# Fitting a minibinder to a chemotaxis protein

The target is a bacterial methyl-accepting chemotaxis protein, or possibly one domain of it.

Target sequence: MEEQGITTSEVSRNVQEAAAGTQEVSSNIAGVTQASQEAGAASGQVTSAAGELSYQAEMLKAEVGKFLERVRAA

The site runs along the target's helices, where alanines and larger hydrophobic residues lie among polar and charged ones. A 75-residue minibinder lays two helices against it.

Starting binder: SSEDIKKLIGGTKKTIKSAEKLRAELKEHEDKEKAAGDDEVAQAVKDIIKELDRIIESLENAIKLLEKMLAEANS

Backbone model:
């Protein structure tokens, strides 16, 4: 419980930091995409890749949360 | 369980792969903006890449910890 609980908490922290960072990246991409679209450049590939990352980060965050709950319940 | 840990490793690797794909697309975008002379936009993209590198580092740290947990579960 002690060592596995500590390690599980560190996994959760790293995934939470990644999820929070992904939200900041998505926000900054919106600004860059707006500037590029106004200049006529196509940025659809960046927007699509950012969406995929956001989806995967949210799914991973949920899976880690379920795992952490099971560890704490044990 | 070791199956739960394996699932988390798989999900984390998939997230890293998505982040690396985004990084490649952002690098291409940065290069195009530099070639167009739009240095302010290129710098903003470069700063986004730095943040993405931190995300990848955090996910790689999670992989190391999960692999350690898996090894202990199997021993």
């Amino acid at each position: 419980m002690e060592e596995q609980g500590i390690t599980t908490s560190e996994v959760s922290r790293n995934v939470q930091e990644a999820a929070a960072g992904t939200q900041e990246v998505s926000s900054n991409i919106a600004g860059v995409t707006q500037a590029s679209q106004e200049a006529g450049a196509a940025s659809g590939q960046v927007t699509s890749a950012a969406g995929e990352l956001s989806y995967q980060a949210e799914m991973l965050k949920a899976e880690v949360g379920k795992f952490l709950e099971r560890v704490r319940a044990a | 369980s070791s199956e739960d840990i394996k699932k988390l490793i798989g999900g984390t690797k998939k997230t890293i792969k998505s982040a690396e794909k985004l990084r490649a697309e952002l690098k291409e975008h940065e290069d195009k903006e530099k070639a167009a002379g739009d240095d302010e936009v290129a710098q903003a993209v470069k700063d986004i890449i730095k943040e993405l590198d931190r995300i990848i580092e955090s996910l790689e740290n999670a992989i190391k910890l999960l692999e350690k947990m898996l090894a202990e579960a199997n021993s």

All structures and binding effects here come from computation rather than experiment. Each trial changes the reference, the best binder so far, and is compared with it.

## 1. T15I and L22F

On the binder's first helix, Thr15 rests against target Gln56, and Leu22 against target Ile29, Ala49 and Ala50. What happens when both grow?

Prediction: The pair greatly destabilizes the complex and is dropped. No reliable binding arrangement emerges. Phenylalanine may crowd the helices, but either change could be responsible.

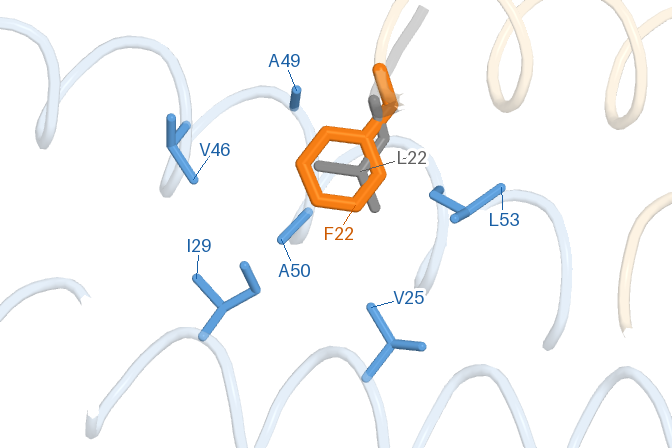
L22F near target Ile29, Ala49 and Ala50, with the old side chain gray, the new one orange and target residues blue. These views use one predicted model apiece and draw its polar contacts as dashes; the discussion ignores those that don't recur across predictions.

## 2. K21R

Lys21, on the binder's first helix, forms a salt bridge with target Glu52. Does arginine behave differently?

Prediction: Binding is essentially unchanged, and the reference stays. Arginine makes the same bridge, so either positive side chain seems to serve.

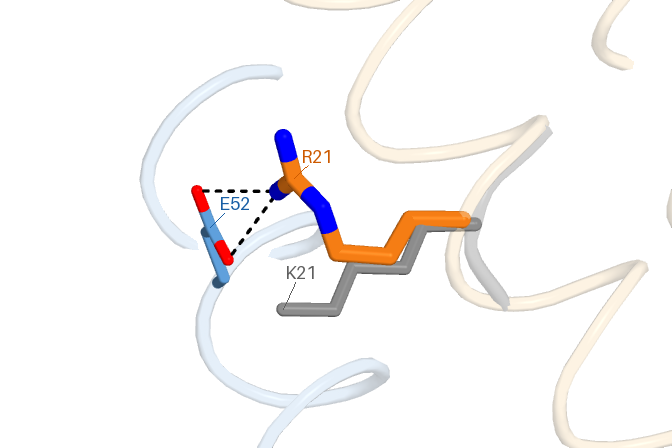
K21R beside target Glu52.

## 3. L22E and A62I

Binder Leu22 meets target Ile29, Ala49 and Ala50, while Ala62 on the second helix grazes target Val11, Asn14 and Val15. What follows from adding charge to one and bulk to the other?

Prediction: Binding diminishes sharply, and neither change is kept. The variant cannot be placed with confidence. Burying glutamate among hydrophobic residues is a plausible cause, though Ile62 may contribute.

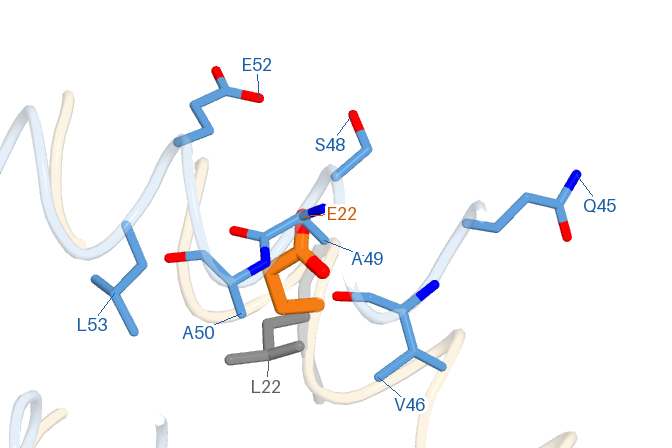
L22E, overlaid on the reference's pose, near target Val46, Ala49, Ala50 and Leu53.

## 4. A44V

Ala44, on the binder's second helix, only just reaches target Val32. Does a larger hydrophobic group matter here?

Prediction: The complex is about as stable as before, so alanine stays. Valine does settle against target Val32, but the added contact appears to be worth little.

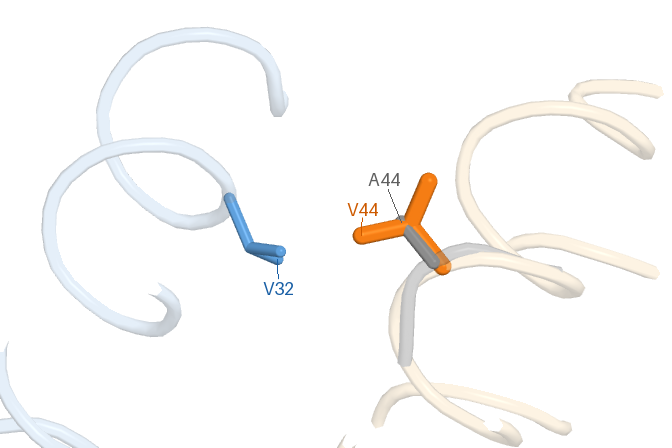
A44V beside target Val32.

## 5. T15S

Binder Thr15 leans on target Gln56. What if it keeps its hydroxyl but gives up its methyl group?

Prediction: The change destabilizes the complex, and threonine remains. The new contacts are uncertain, but the methyl group may supply packing that serine cannot.

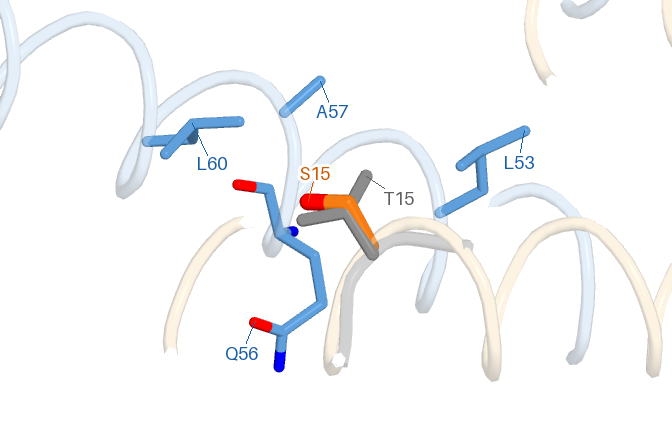
T15S among target Leu53, Gln56, Ala57 and Leu60.

## 6. I55V

Ile55, on the binder's second helix, faces target Ala18 and Gly21. What does removing one carbon do?

Prediction: It boosts binding, and this variant becomes the reference. Valine keeps both partners, although binder Val45 loses contact with target Val32, and binder Ile48 with target Val25. A shorter side chain may sit more comfortably against this flat patch, but the contacts alone do not explain the gain.

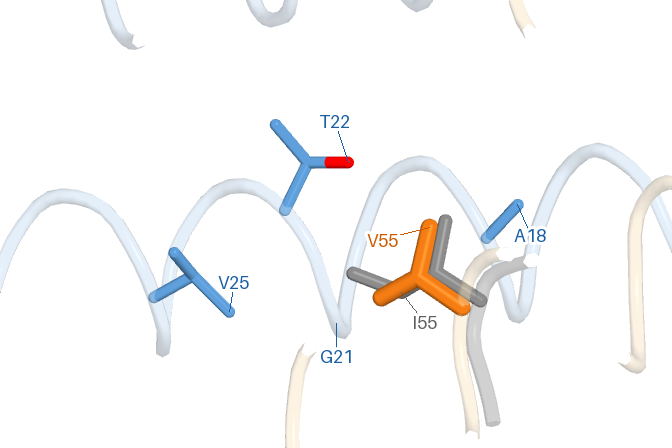
I55V opposite target Ala18 and Gly21.

## 7. A62L and L65A

On the binder's second helix, Ala62 skims target Val11, Asn14 and Val15, while Leu65 lies against target Thr7, Glu10 and Val11. What if they trade side chains?

Prediction: The exchange diminishes binding and is set aside. Leu62 now presses on its neighbours, while Ala65 hardly reaches its own. The new bulk may fit poorly, or may fail to repay the lost packing.

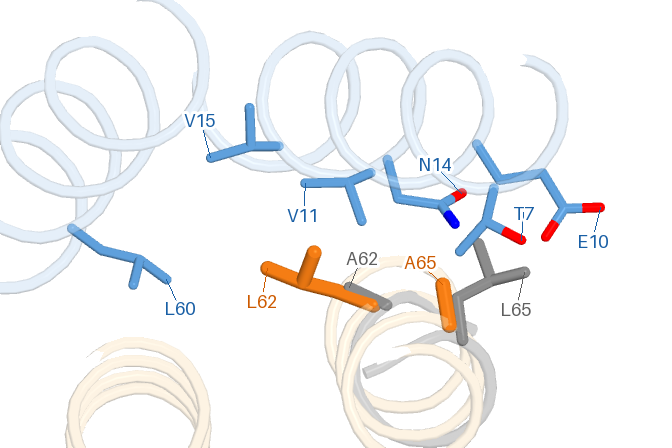
L65A and A62L near target Thr7, Glu10, Val11, Asn14 and Val15.

## 8. L8V and K32Q

On the binder's first helix, Leu8 nestles among target Glu63, Val64 and Phe67, and Lys32 brushes target Ala42. How do valine and glutamine fare?

Prediction: They strongly destabilize the complex and are discarded. No dependable bound structure results. L8V is the likelier cause, since it shortens a well-packed side chain, but it is not tested alone.

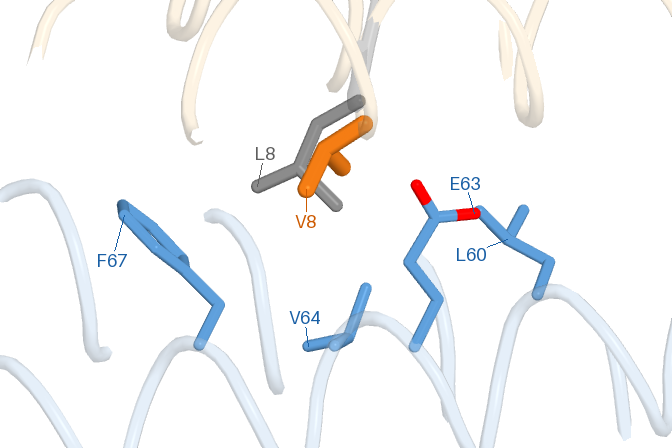
L8V near target Glu63, Val64 and Phe67.

## 9. S18A and L65A

Ser18, on the binder's first helix, touches target Leu53, and binder Leu65 covers target Thr7, Glu10 and Val11. What if both become alanine?

Prediction: The pair stabilizes the complex and enters the reference. Binder Ala18 contacts target Glu52 and Leu53, binder His29 gains a hydrogen bond to target Ser36, and Ala65 again makes only faint contact. Alanine's preference for helices may help at position 18. Since L65A also appears in trial 7, its own effect remains unclear.

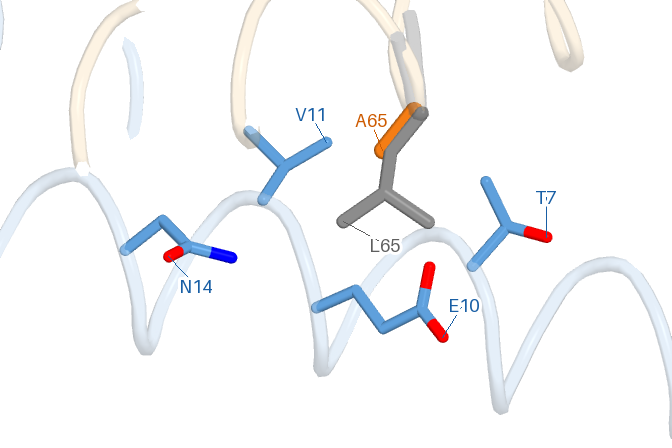
L65A facing target Thr7, Glu10 and Val11.

## 10. G11W and D38N

Gly11, on the binder's first helix, scarcely meets target Leu60, and binder Asp38 sits in a loop with no lasting target contact. What do tryptophan and asparagine bring?

Prediction: Together they boost binding, and both carry forward. Trp11 lies across target Met59 and Leu60 and hydrogen-bonds with target Gln56, including its backbone. Asn38 still has no steady partner, so the gain probably comes from the large ring covering hydrophobic surface, although neither change is isolated.

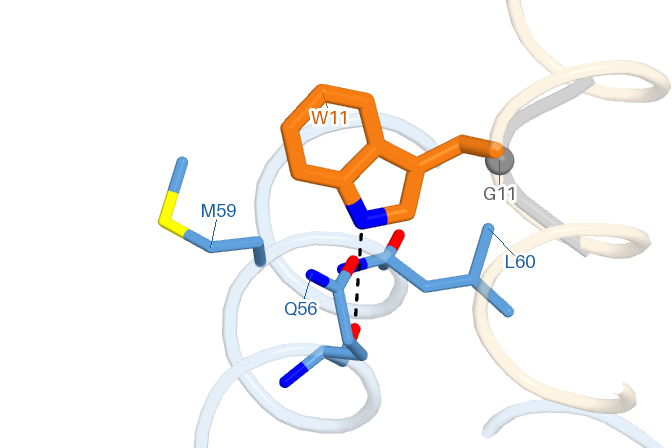
G11W with target Gln56, Met59 and Leu60.

## 11. E51V

Glu51, on the binder's second helix, hydrogen-bonds to target Asn28. How does a hydrophobic side chain compare?

Prediction: Valine diminishes binding, so glutamate stays. Val51 contacts target Glu24 and Val25, and binder Ile48 regains target Val25. This packing apparently cannot make up for the missing hydrogen bond, and valine also suits helices less well.

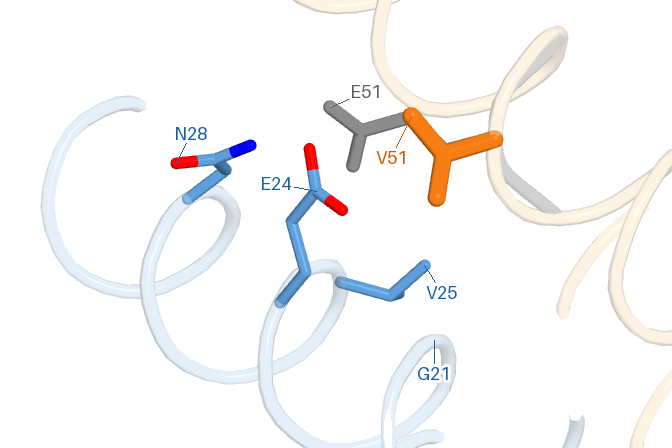
E51V near target Glu24, Val25 and Asn28.

## 12. L26G

Leu26, on the binder's first helix, sits against target Ile29 and Val46. What happens without its side chain?

Prediction: The complex is destabilized, and the reference stands. Glycine keeps only a trace of contact with target Val46. A salt bridge appears between binder Lys7 and target Glu63, but lost packing and a more flexible helix probably outweigh it.

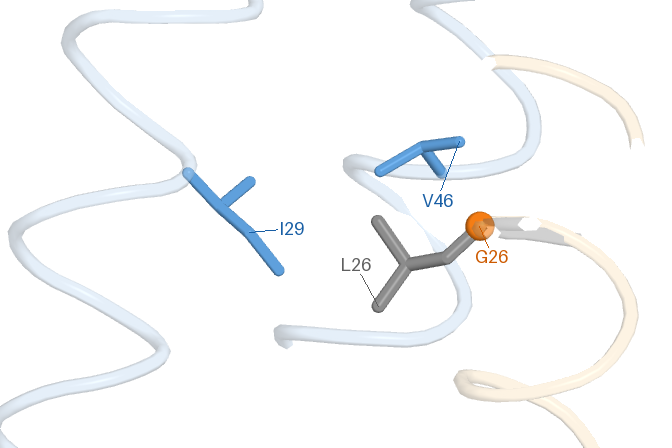
L26G opposite target Ile29 and Val46.

## 13. A19M and L59V

Binder Ala19, on the first helix, meets target Leu53, and binder Leu59, on the second, meets target Ala18. What if one grows while the other shrinks?

Prediction: Binding is greatly diminished, and both changes are dropped. Met19 still touches target Leu53, but Val59 nearly loses target Ala18, and binder Thr15 comes away from target Gln56 and Ala57. Methionine may push the helices apart while valine leaves a gap; their effects cannot be separated.

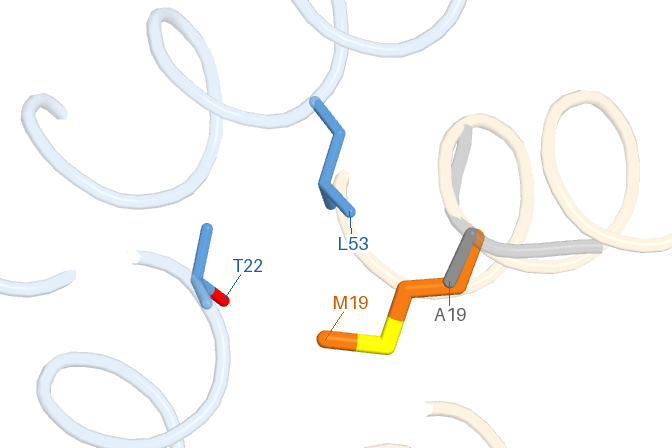
A19M near target Thr22 and Leu53.

## 14. L22R

Binder Leu22 occupies the patch formed by target Ile29, Ala49 and Ala50. What does a long, positive side chain do there?

Prediction: Arginine severely destabilizes the complex, so leucine remains. Arg22 keeps target Ile29 but leaves the alanines for target Thr47, hydrogen-bonding to its backbone. Binder Glu25 loses target Val46, while binder Val41 gains target Ala35. Taken with trials 1 and 3, this suggests a patch suited to an uncharged side chain of leucine's size.

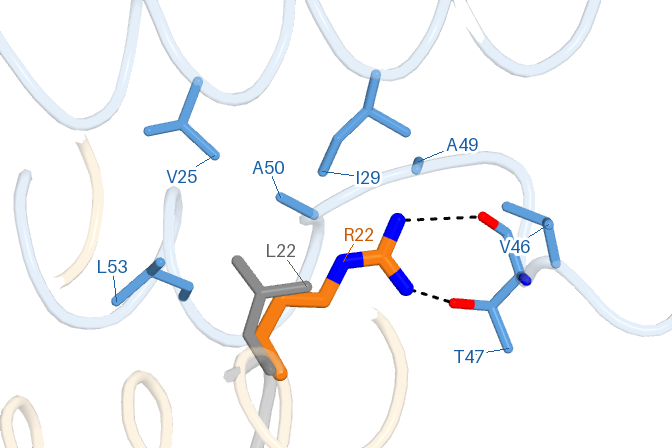
L22R among target Ile29, Thr47, Ala49 and Ala50.

## 15. H29R and A65E

His29, on the binder's first helix, hydrogen-bonds to target Ser36 and rests on target Ser43 and Val46. Binder Ala65 lightly touches target Thr7, Glu10 and Val11. What if both become charged?

Prediction: The pair diminishes binding and is not kept. Arg29 hydrogen-bonds to both serines but gives up histidine's packing, Glu65 meets target Glu10, and binder Val45 slips off target Val32. Lost packing, adjacent negative charges or both may be responsible.

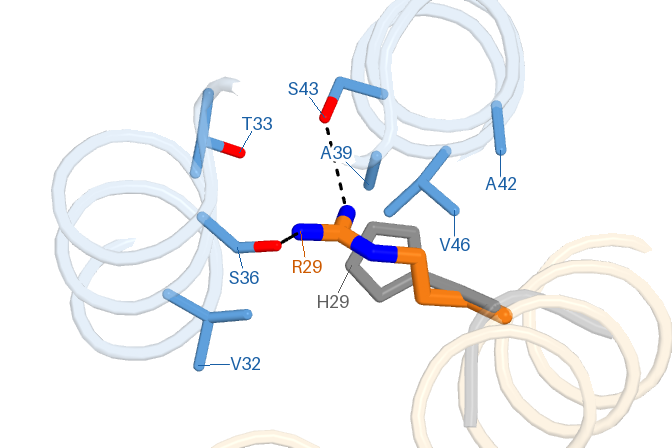
H29R near target Ser36, Ser43 and Val46.

## 16. K68E

Lys68, on the binder's second helix, forms a salt bridge with target Glu3. What does reversing its charge do?

Prediction: Binding stays about level, and lysine is retained. The bridge disappears and Glu68 lies near the similarly charged target Glu10. Water may screen charges at this end of the interface.

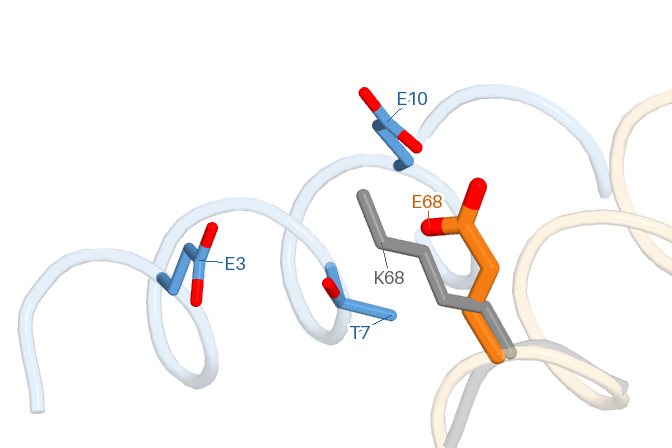
K68E near target Glu3, Thr7 and Glu10.

## What this target wants

The best design overall is that of trial 10, carrying G11W, S18A, D38N, I55V and L65A. Together these changes are predicted to boost binding greatly over the start, and the interface is modelled with confidence.

Final binder: SSEDIKKLIGWTKKTIKAAEKLRAELKEHEDKEKAAGNDEVAQAVKDIIKELDRVIESLENAIKALEKMLAEANS

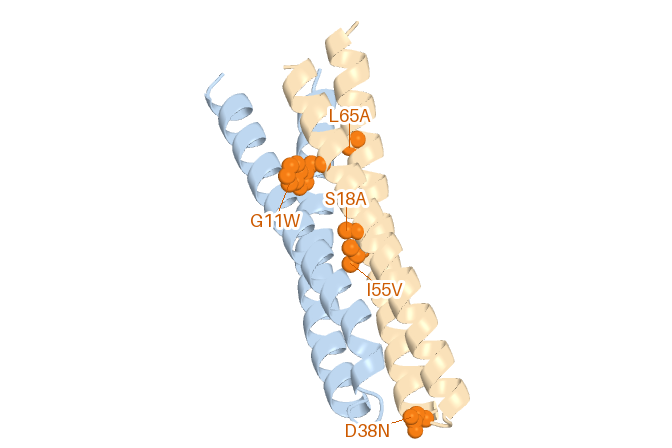
The final complex, with the target pale blue, the binder pale orange and side chains that differ from the start as orange spheres.

The predictions favor a hydrophobic stripe along the binder's first helix: Leu8 against target Val64 and Phe67, Leu22 against target Ile29, Ala49 and Ala50, and Leu26 against target Ile29 and Val46. Size appears to matter locally, with room for tryptophan at binder position 11, alanines at 18 and 19 beside target Leu53, and valine preferred to isoleucine at 55 on the second helix.

They also favor keeping certain polar binder residues: Thr15 by target Gln56, Glu51 by target Asn28 and probably His29 by target Ser36. Binder positions 21, 44 and 68 tolerate the changes tried. The predictions argue against charge at 22 or glycine at 26 and, less certainly because those changes come in pairs, against extra bulk at 19, 22 or 62 and shorter side chains at 8 or 59.